Designing a minibinder against a cyanobacterial L,D-transpeptidase

The target, an L,D-transpeptidase from Cyanophyceae: MWGCLGSAILLLSIQPYSAAQTVAPESVTYQAATPSTTTLEPQIVVPELLPPDPVFPEAQEVRLVLKLGERRVYVYQDDELKTTYPVAIGRAGWETPTGSFEVLHMLQNPGWTNPLTGETMPPGPENPLGERWIAFWTDGNNYIGFHGTPNRESVGRAASHGCIRMYNEDVRELYEIVTPGTAVIVEP

The starting binder, 93 residues long: GRYYFFVLDDLDDVESVSPDDALDYFTDLVRDGPDDLDNWDPEPPDEAYMKDVKKVGSTVVKAKNGYEYDLDLFRFRNRDGKRNYVANVRRRQ

Here is the predicted structure of the unmutated complex.
């Protein structure tokens, strides 16, 4: 239950945007995401009397490209490169998985659980996850993601055993840019 | 308490390393380690790469920097099924 995240903090499910629906009980545990569905149940209104809801897709689609050989993550918005950050990546024998993924969940100021001992650490300057956690990979039991670090000297190196370390200031910026569902492309 | 972690990297045949040999190796690293602990890794190996984790030893190390450290040794299997070790190290308060 631990990856680069001290996994005791996965309490909140962030649902994707609500889909259009027929008759489903409305459980409104809301988190913002791009909904995949609309359900309209016009009562007495013919379709022509209700203008269709305009579809205003977010004009800004964010995509992350993590280039392992460069030890950098590139942030694209509407296919334009907006910024880039140095990262630590998994070292030889502990390679960060390549492929196409998406942000699964995110945590501000995470707590950390030592996966070897079960001891916990609150958020703070000694916490190995730093100030943010952004997961994008899972094998069903474990997660890999971007996170901060108390050790700035490791950023920019192939120094981790799996996860992606970032300066705390950089992962704070990234956290404000991405949402669950944001594409994460990991390349050699 | 900050934690520090050491793994047997760069060894060709980690599978042949006994728990006692691993414990001795990590004990020497902690005893003789640099005065600047910023180079010690505060992040454990990713749990996705550690299966069948078991504690297989422990000791207290008095390092050259004058501090004492609890060192707990764990054995695990990597994703290829091969054995490896990780030391969980924490300064005694």
């Amino acid at each position: 239950m631990w990856g680069c995240l001290g996994s005791a903090i996965l309490l909140l499910s962030i649902q994707p945007y609500s889909a259009a629906q027929t008759v489903a009980p409305e459980s409104v545990t809301y988190q913002a995401a791009t909904p995949s569905t609309t359900t309209l149940e016009p009562q007495i209104v013919v379709p022509e009397l209700l203008p269709p809801d305009p579809v205003f897709p977010e004009a800004q689609e964010v995509r992350l490209v993590l280039k392992l050989g460069e030890r950098r993550v590139y942030v694209y918005q509407d296919d334009e490169l907006k910024t880039t950050y140095p990262v630590a990546i998994g070292r030889a024998g502990w390679e960060t998985p390549t492929g196409s993924f998406e942000v699964l969940h995110m945590l501000q100021n995470p707590g950390w659980t030592n996966p070897l001992t079960g001891e916990t650490m609150p958020p703070g300057p000694e916490n190995p996850l730093g100030e943010r956690w952004i997961a994008f990979w899972t094998d069903g039991n474990n997660y890999i993601g971007f996170h901060g670090t108390p050790n700035r000297e490791s950023v920019g190196r192939a120094a981790s055993h799996g996860c992606i370390r970032m300066y705390n200031e950089d992962v704070r910026e990234l956290y404000e840019i991405v949402t669950p569902g944001t594409a994460v492309i990991v390349e050699p | 308490g900050r934690y520090y972690f050491f793994v047997l990297d760069d060894l060709d045949d980690v599978e042949s390393v006994s728990p006692d040999d691993a414990l001795d190796y990590f004990t020497d690293l902690v005893r003789d380690g640099p005065d600047d602990l910023d180079n010690w890794d505060p992040e454990p190996p990713d749990e996705a790469y550690m299966k069948d984790v078991k504690k297989v030893g422990s000791t207290v190390v008095k390092a050259k920097n004058g501090y004492e450290y609890d060192l707990d040794l764990f054995r695990f299997r990597n994703r290829d099924g091969k054995r490896n070790y990780v030391a969980n190290v924490r300064r005694r308060q």

The site consists mostly of target loops, with some strand and helix. It offers nonpolar surfaces at W94, W112, L116 and I144, histidines at H147 and H161, and positive charges at R91, R157 and R165. All structures and binding outcomes here are computed predictions, and none has been measured in the laboratory. Each mutant is compared with the parent sequence, meaning the best design so far.

1. P45->K replaces a binder loop proline that rests against target W94 and H161. In terms of predicted binding, the swap is a large step backward, and the parent sequence stays. The mutant cannot be placed reliably on the target, so its contacts offer no explanation. A long, charged side chain may be a poor substitute for a compact ring that restrains the backbone.

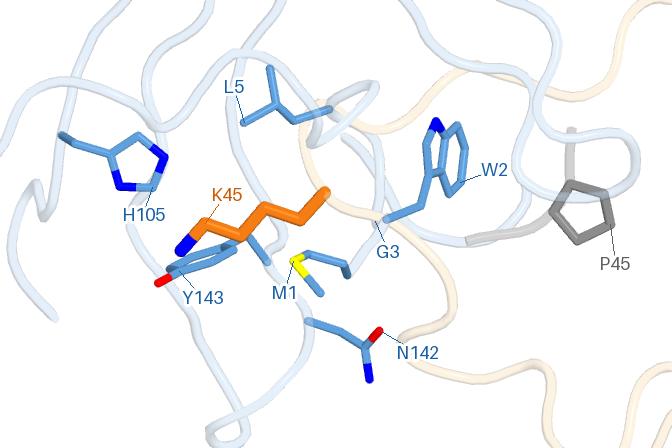
P45->K laid onto the parent's pose near target M1, W2, N142 and Y143, with the old side chain gray, the new one orange and target residues blue. The close-ups each come from a single predicted structure, whose polar contacts are dashed; the text counts only contacts that most of the models share.

2. D46->N/K62->T changes a binder loop aspartate that touches target G3 and C4 and shares a backbone hydrogen bond with H161, plus a strand lysine with no steady target contact. Swap in both and the design ends up a stronger predicted binder, becoming the parent sequence. Binder N46 keeps the C4 and H161 interactions and adds a hydrogen bond to the backbone of target Y143. An amide can donate a hydrogen bond where a carboxylate cannot, which may help, but neither swap is tested alone.

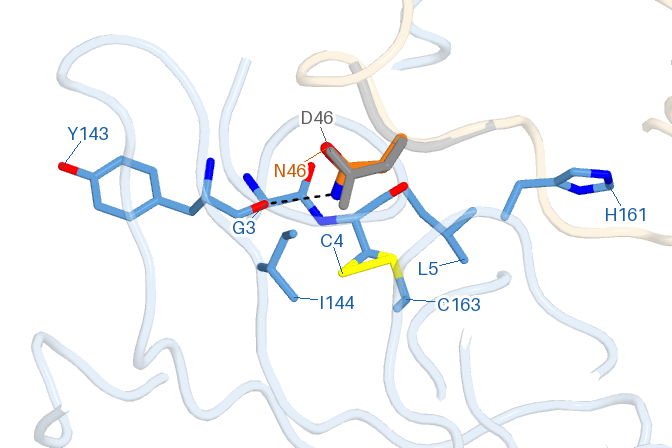
D46->N with target C4, Y143 and H161.

3. E43->R reverses the charge of a binder loop residue that hydrogen-bonds to target H147 and forms a salt bridge with R165. With this swap, the modelled complex seems more loosely bound, and the mutant is dropped. The arginine lies against target H161 and R165, and its backbone bonds to H161, but it brings positive charge close to target R91. Trading a salt bridge for repulsion probably outweighs the new contacts.

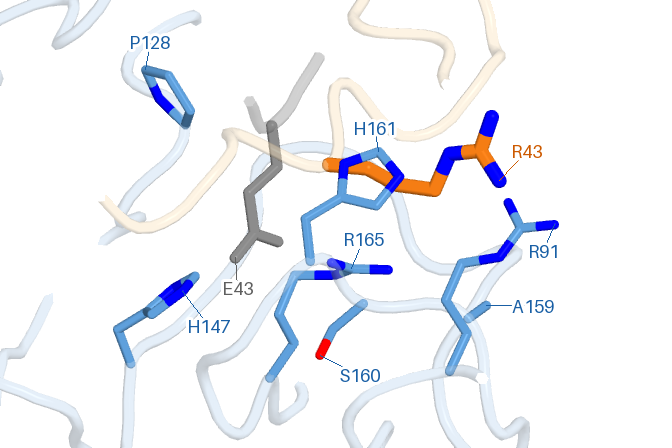
E43->R with target R91, H147, H161 and R165.

4. P45->V/F76->I alters the binder proline beside target W94 and H161, together with a strand phenylalanine that also meets W94. The predicted consequence for complex formation is a large loss, so neither swap is kept. Binder I76 still reaches W94, but V45 only grazes target L116 and H161, and the whole binder shifts. This mutant alone cannot show which swap is responsible.

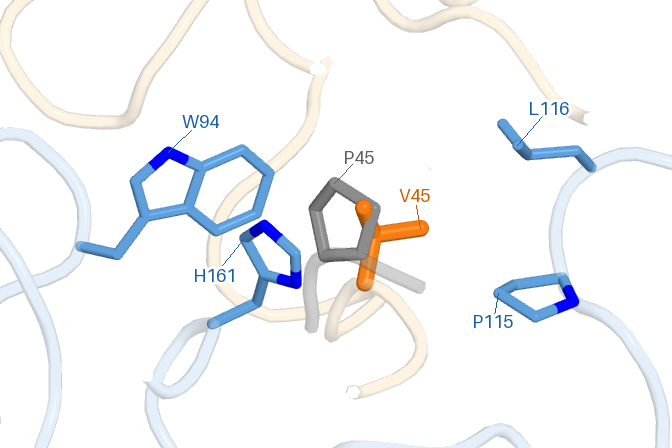
P45->V in the double mutant, with target W94, P115, L116 and H161.

5. P45->T puts a small, branched, polar residue in place of the same binder proline at target W94 and H161. The swap is predicted to be highly unfavorable for binding and is discarded. As with lysine, no trustworthy bound arrangement emerges. Threonine is short and uncharged, so loss of the proline ring looks like the common cause.

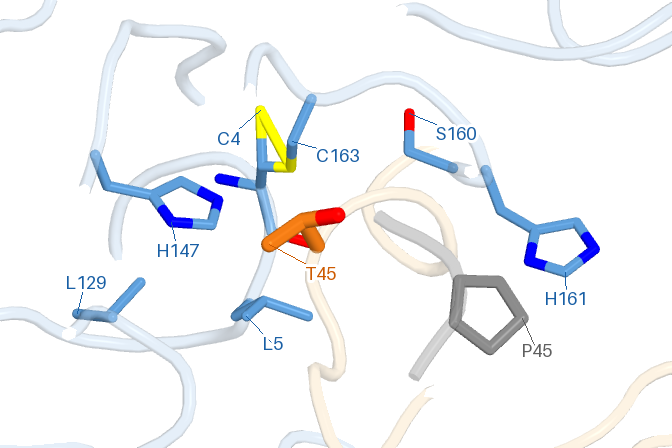
P45->T laid onto the parent's pose, with target C4, H147, H161 and C163.

6. P45->V now changes only that binder proline, presenting a nonpolar side chain to target W94 and H161. For computed binding, this is a long step back from the parent sequence, which stands. Valine touches W94, H161 and also target L116, yet binder D9 loses its hydrogen bond to H161. This swap is thus damaging even without F76->I. Nonpolar contact seems insufficient here, and proline probably also sets the shape of the loop.

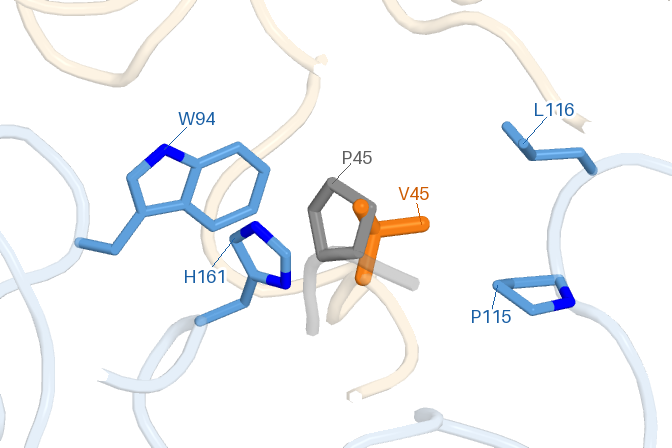
P45->V alone, with target W94, P115, L116 and H161.

7. D9->F replaces a binder loop aspartate that forms a salt bridge with target R91 and hydrogen bonds with W94 and H161. Swap in phenylalanine and the design ends up a far weaker predicted binder, so aspartate stays. The ring finds no lasting partner, and binder N46 loses its backbone bond to target H161. This spot appears to need a carboxylate, which can pair with arginine and accept hydrogen bonds from ring NH groups.

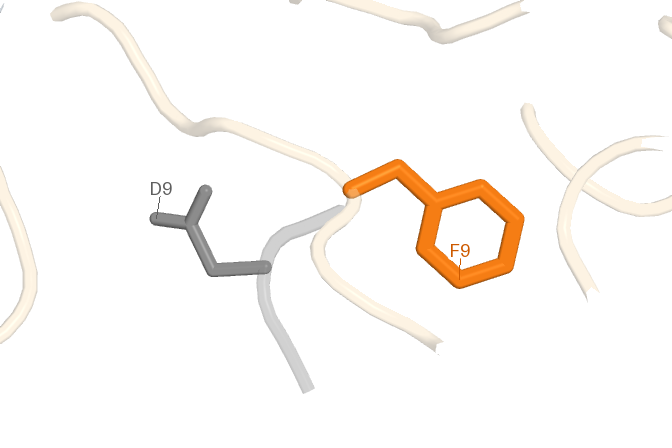
D9->F with the old binder laid onto the new pose and no target residue close enough to draw.

8. F26->V shrinks a residue in the binder's first helix that has no steady contact with the target. With this swap, the modelled complex seems more tightly bound, and the mutant becomes the parent sequence. Valine makes no steady contact either, but the interface rearranges. Binder D38 and D41 gain hydrogen bonds to target N151 and H161 respectively, and binder P42 meets target S154, while the losses include the salt bridge from binder D41 to target R165. The effect is presumably indirect, and the contacts do not clearly explain it.

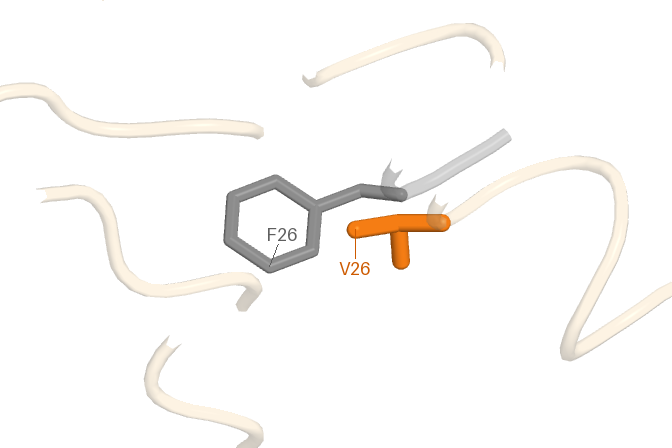
F26->V, with no target residue near enough to show.

9. P42->D places an acid at a binder loop position where proline nestles against target P150, S154 and R165. The computed effect on complex formation is a large loss, and the swap is rejected. Aspartate only brushes target P128, T149, P150 and N151, and the backbone of binder D38 loses its bond to N151. Proline's close fit and stiffness probably count for more here than a negative charge.

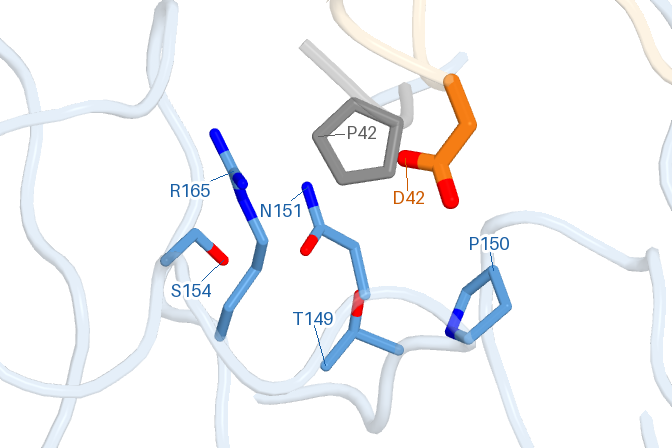
P42->D with target P150, N151, S154 and R165.

10. Y49->W enlarges a binder loop tyrosine that lies against target W94, I144 and G162 and hydrogen-bonds to the backbone of E95. The swap is predicted to be roughly neutral for binding, and the parent sequence is retained. Tryptophan keeps W94 and I144 but gives up G162 and the E95 bond, while binder D38 and N39 gain hydrogen bonds to target R157. Aromatic packing may be the main requirement, or the gains may simply offset the losses.

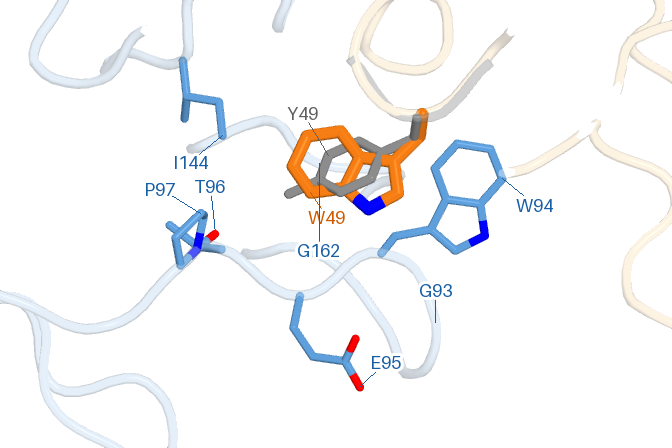
Y49->W with target W94, E95, I144 and G162.

11. E43->I/E47->D changes two binder loop glutamates. The first touches target H147 and pairs with R165, while the second contacts target W2, G3 and P115 and bonds to the G3 backbone. In terms of expected binding, the pair is a large step backward and is not carried on. Binder I43 turns to target P128 and L129, and the shorter D47 retains only P115. Losing the salt bridge would fit the result for E43->R, but either swap could contribute.

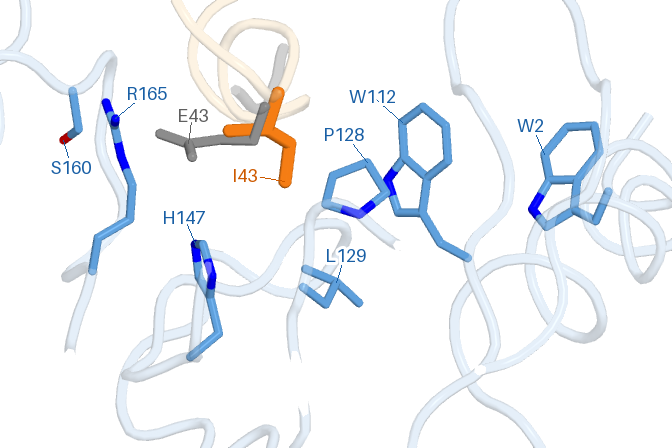
E43->I with target P128, L129, H147 and R165.

12. G1->Q/P42->F changes the binder's first residue, which skims target M121 and E126, and the proline against target P150, S154 and R165. Swap in both and the design is a weaker predicted binder, so the parent sequence remains. Binder Q1 stays as marginal as glycine, while F42 contacts target P150 and N151 but leaves S154 and R165. As with P42->D, binder D38 loses its bond to N151. Removing the proline is the likelier cause, though it is not isolated here.

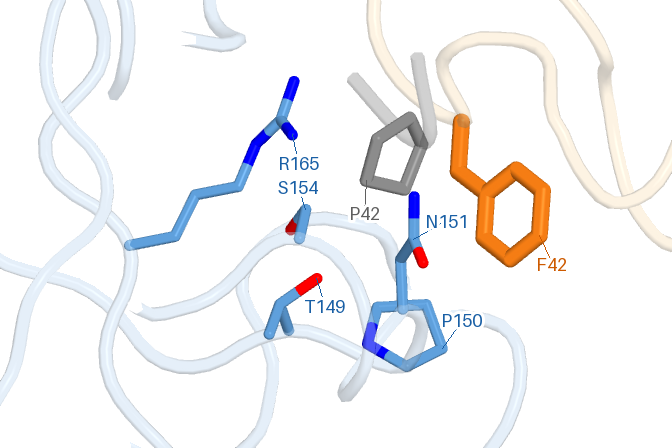
P42->F with target P150, N151, S154 and R165.

13. Y49->D substitutes a short acid for the binder tyrosine that meets target W94, I144, G162 and the E95 backbone. With this swap, the computed complex seems far more loosely bound, and tyrosine is kept. Aspartate reaches only W94, and neighboring binder A48 and M50 lose touch with target W137 and W94 respectively. Since tryptophan is tolerated, this largely nonpolar patch probably needs a broad ring to cover it.

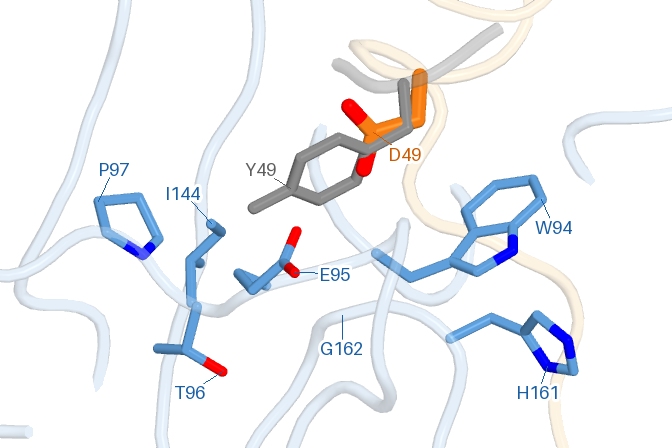
Y49->D with target W94, E95, I144 and G162.

14. V7->R replaces a valine on the binder's first strand that leans on target H161. The predicted result for complex formation is a large loss, and the mutant is set aside. Arginine touches target R91, W94 and H161 and hydrogen-bonds to H161, but binder D9 and D41 lose their own bonds to that histidine. Those losses, along with like charge beside R91, likely cost more than the wider contact returns.

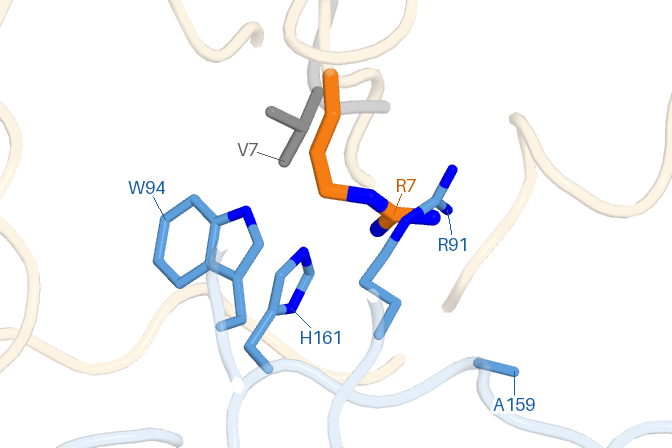
V7->R with target R91, W94, A159 and H161.

15. N88->Q lengthens an amide on the binder's fourth strand that hydrogen-bonds to target N114. The swap is predicted to be favorable for binding and is adopted. Glutamine preserves the bond, while binder V7 gains contact with target W94, binder P44 with target L116, and binder N39 bonds to target R157. Binder Y3 and M50 lose their links to target E119 and W94 respectively. The extra reach may let the binder settle better while still holding N114.

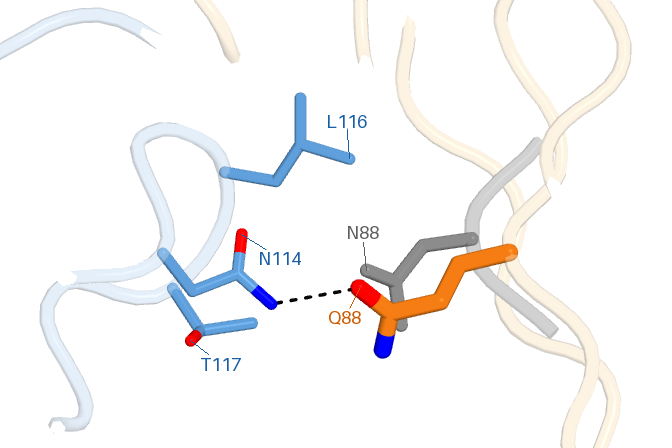
N88->Q with target N114, L116 and T117.

The best design overall carries F26->V/D46->N/K62->T/N88->Q. It is predicted to bind far better than the starting design, and its interface is modelled with confidence.

Its sequence: GRYYFFVLDDLDDVESVSPDDALDYVTDLVRDGPDDLDNWDPEPPNEAYMKDVKKVGSTVVTAKNGYEYDLDLFRFRNRDGKRNYVAQVRRRQ

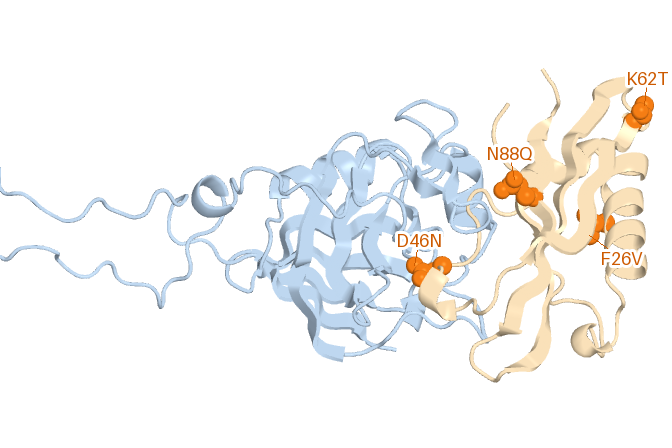
The final complex, with the target pale blue, the binder pale orange and side chains that differ from the start as orange spheres.

Against this target, the predictions favor a binder loop with prolines at 42 and 45, glutamate at 43 to pair with target R165, and a large aromatic residue at 49 to cover target W94 and I144. They also favor aspartate at binder position 9, facing target R91, W94 and H161, a small nonpolar residue at 7, and glutamine at 88 to reach target N114. Binder N46 and T62 are supported only as a pair, and V26 seems to help from outside the interface. The predictions argue against replacing either proline, shrinking position 49 to an acid, exchanging the salt-bridging acids for nonpolar residues, and bringing positive charge near target R91.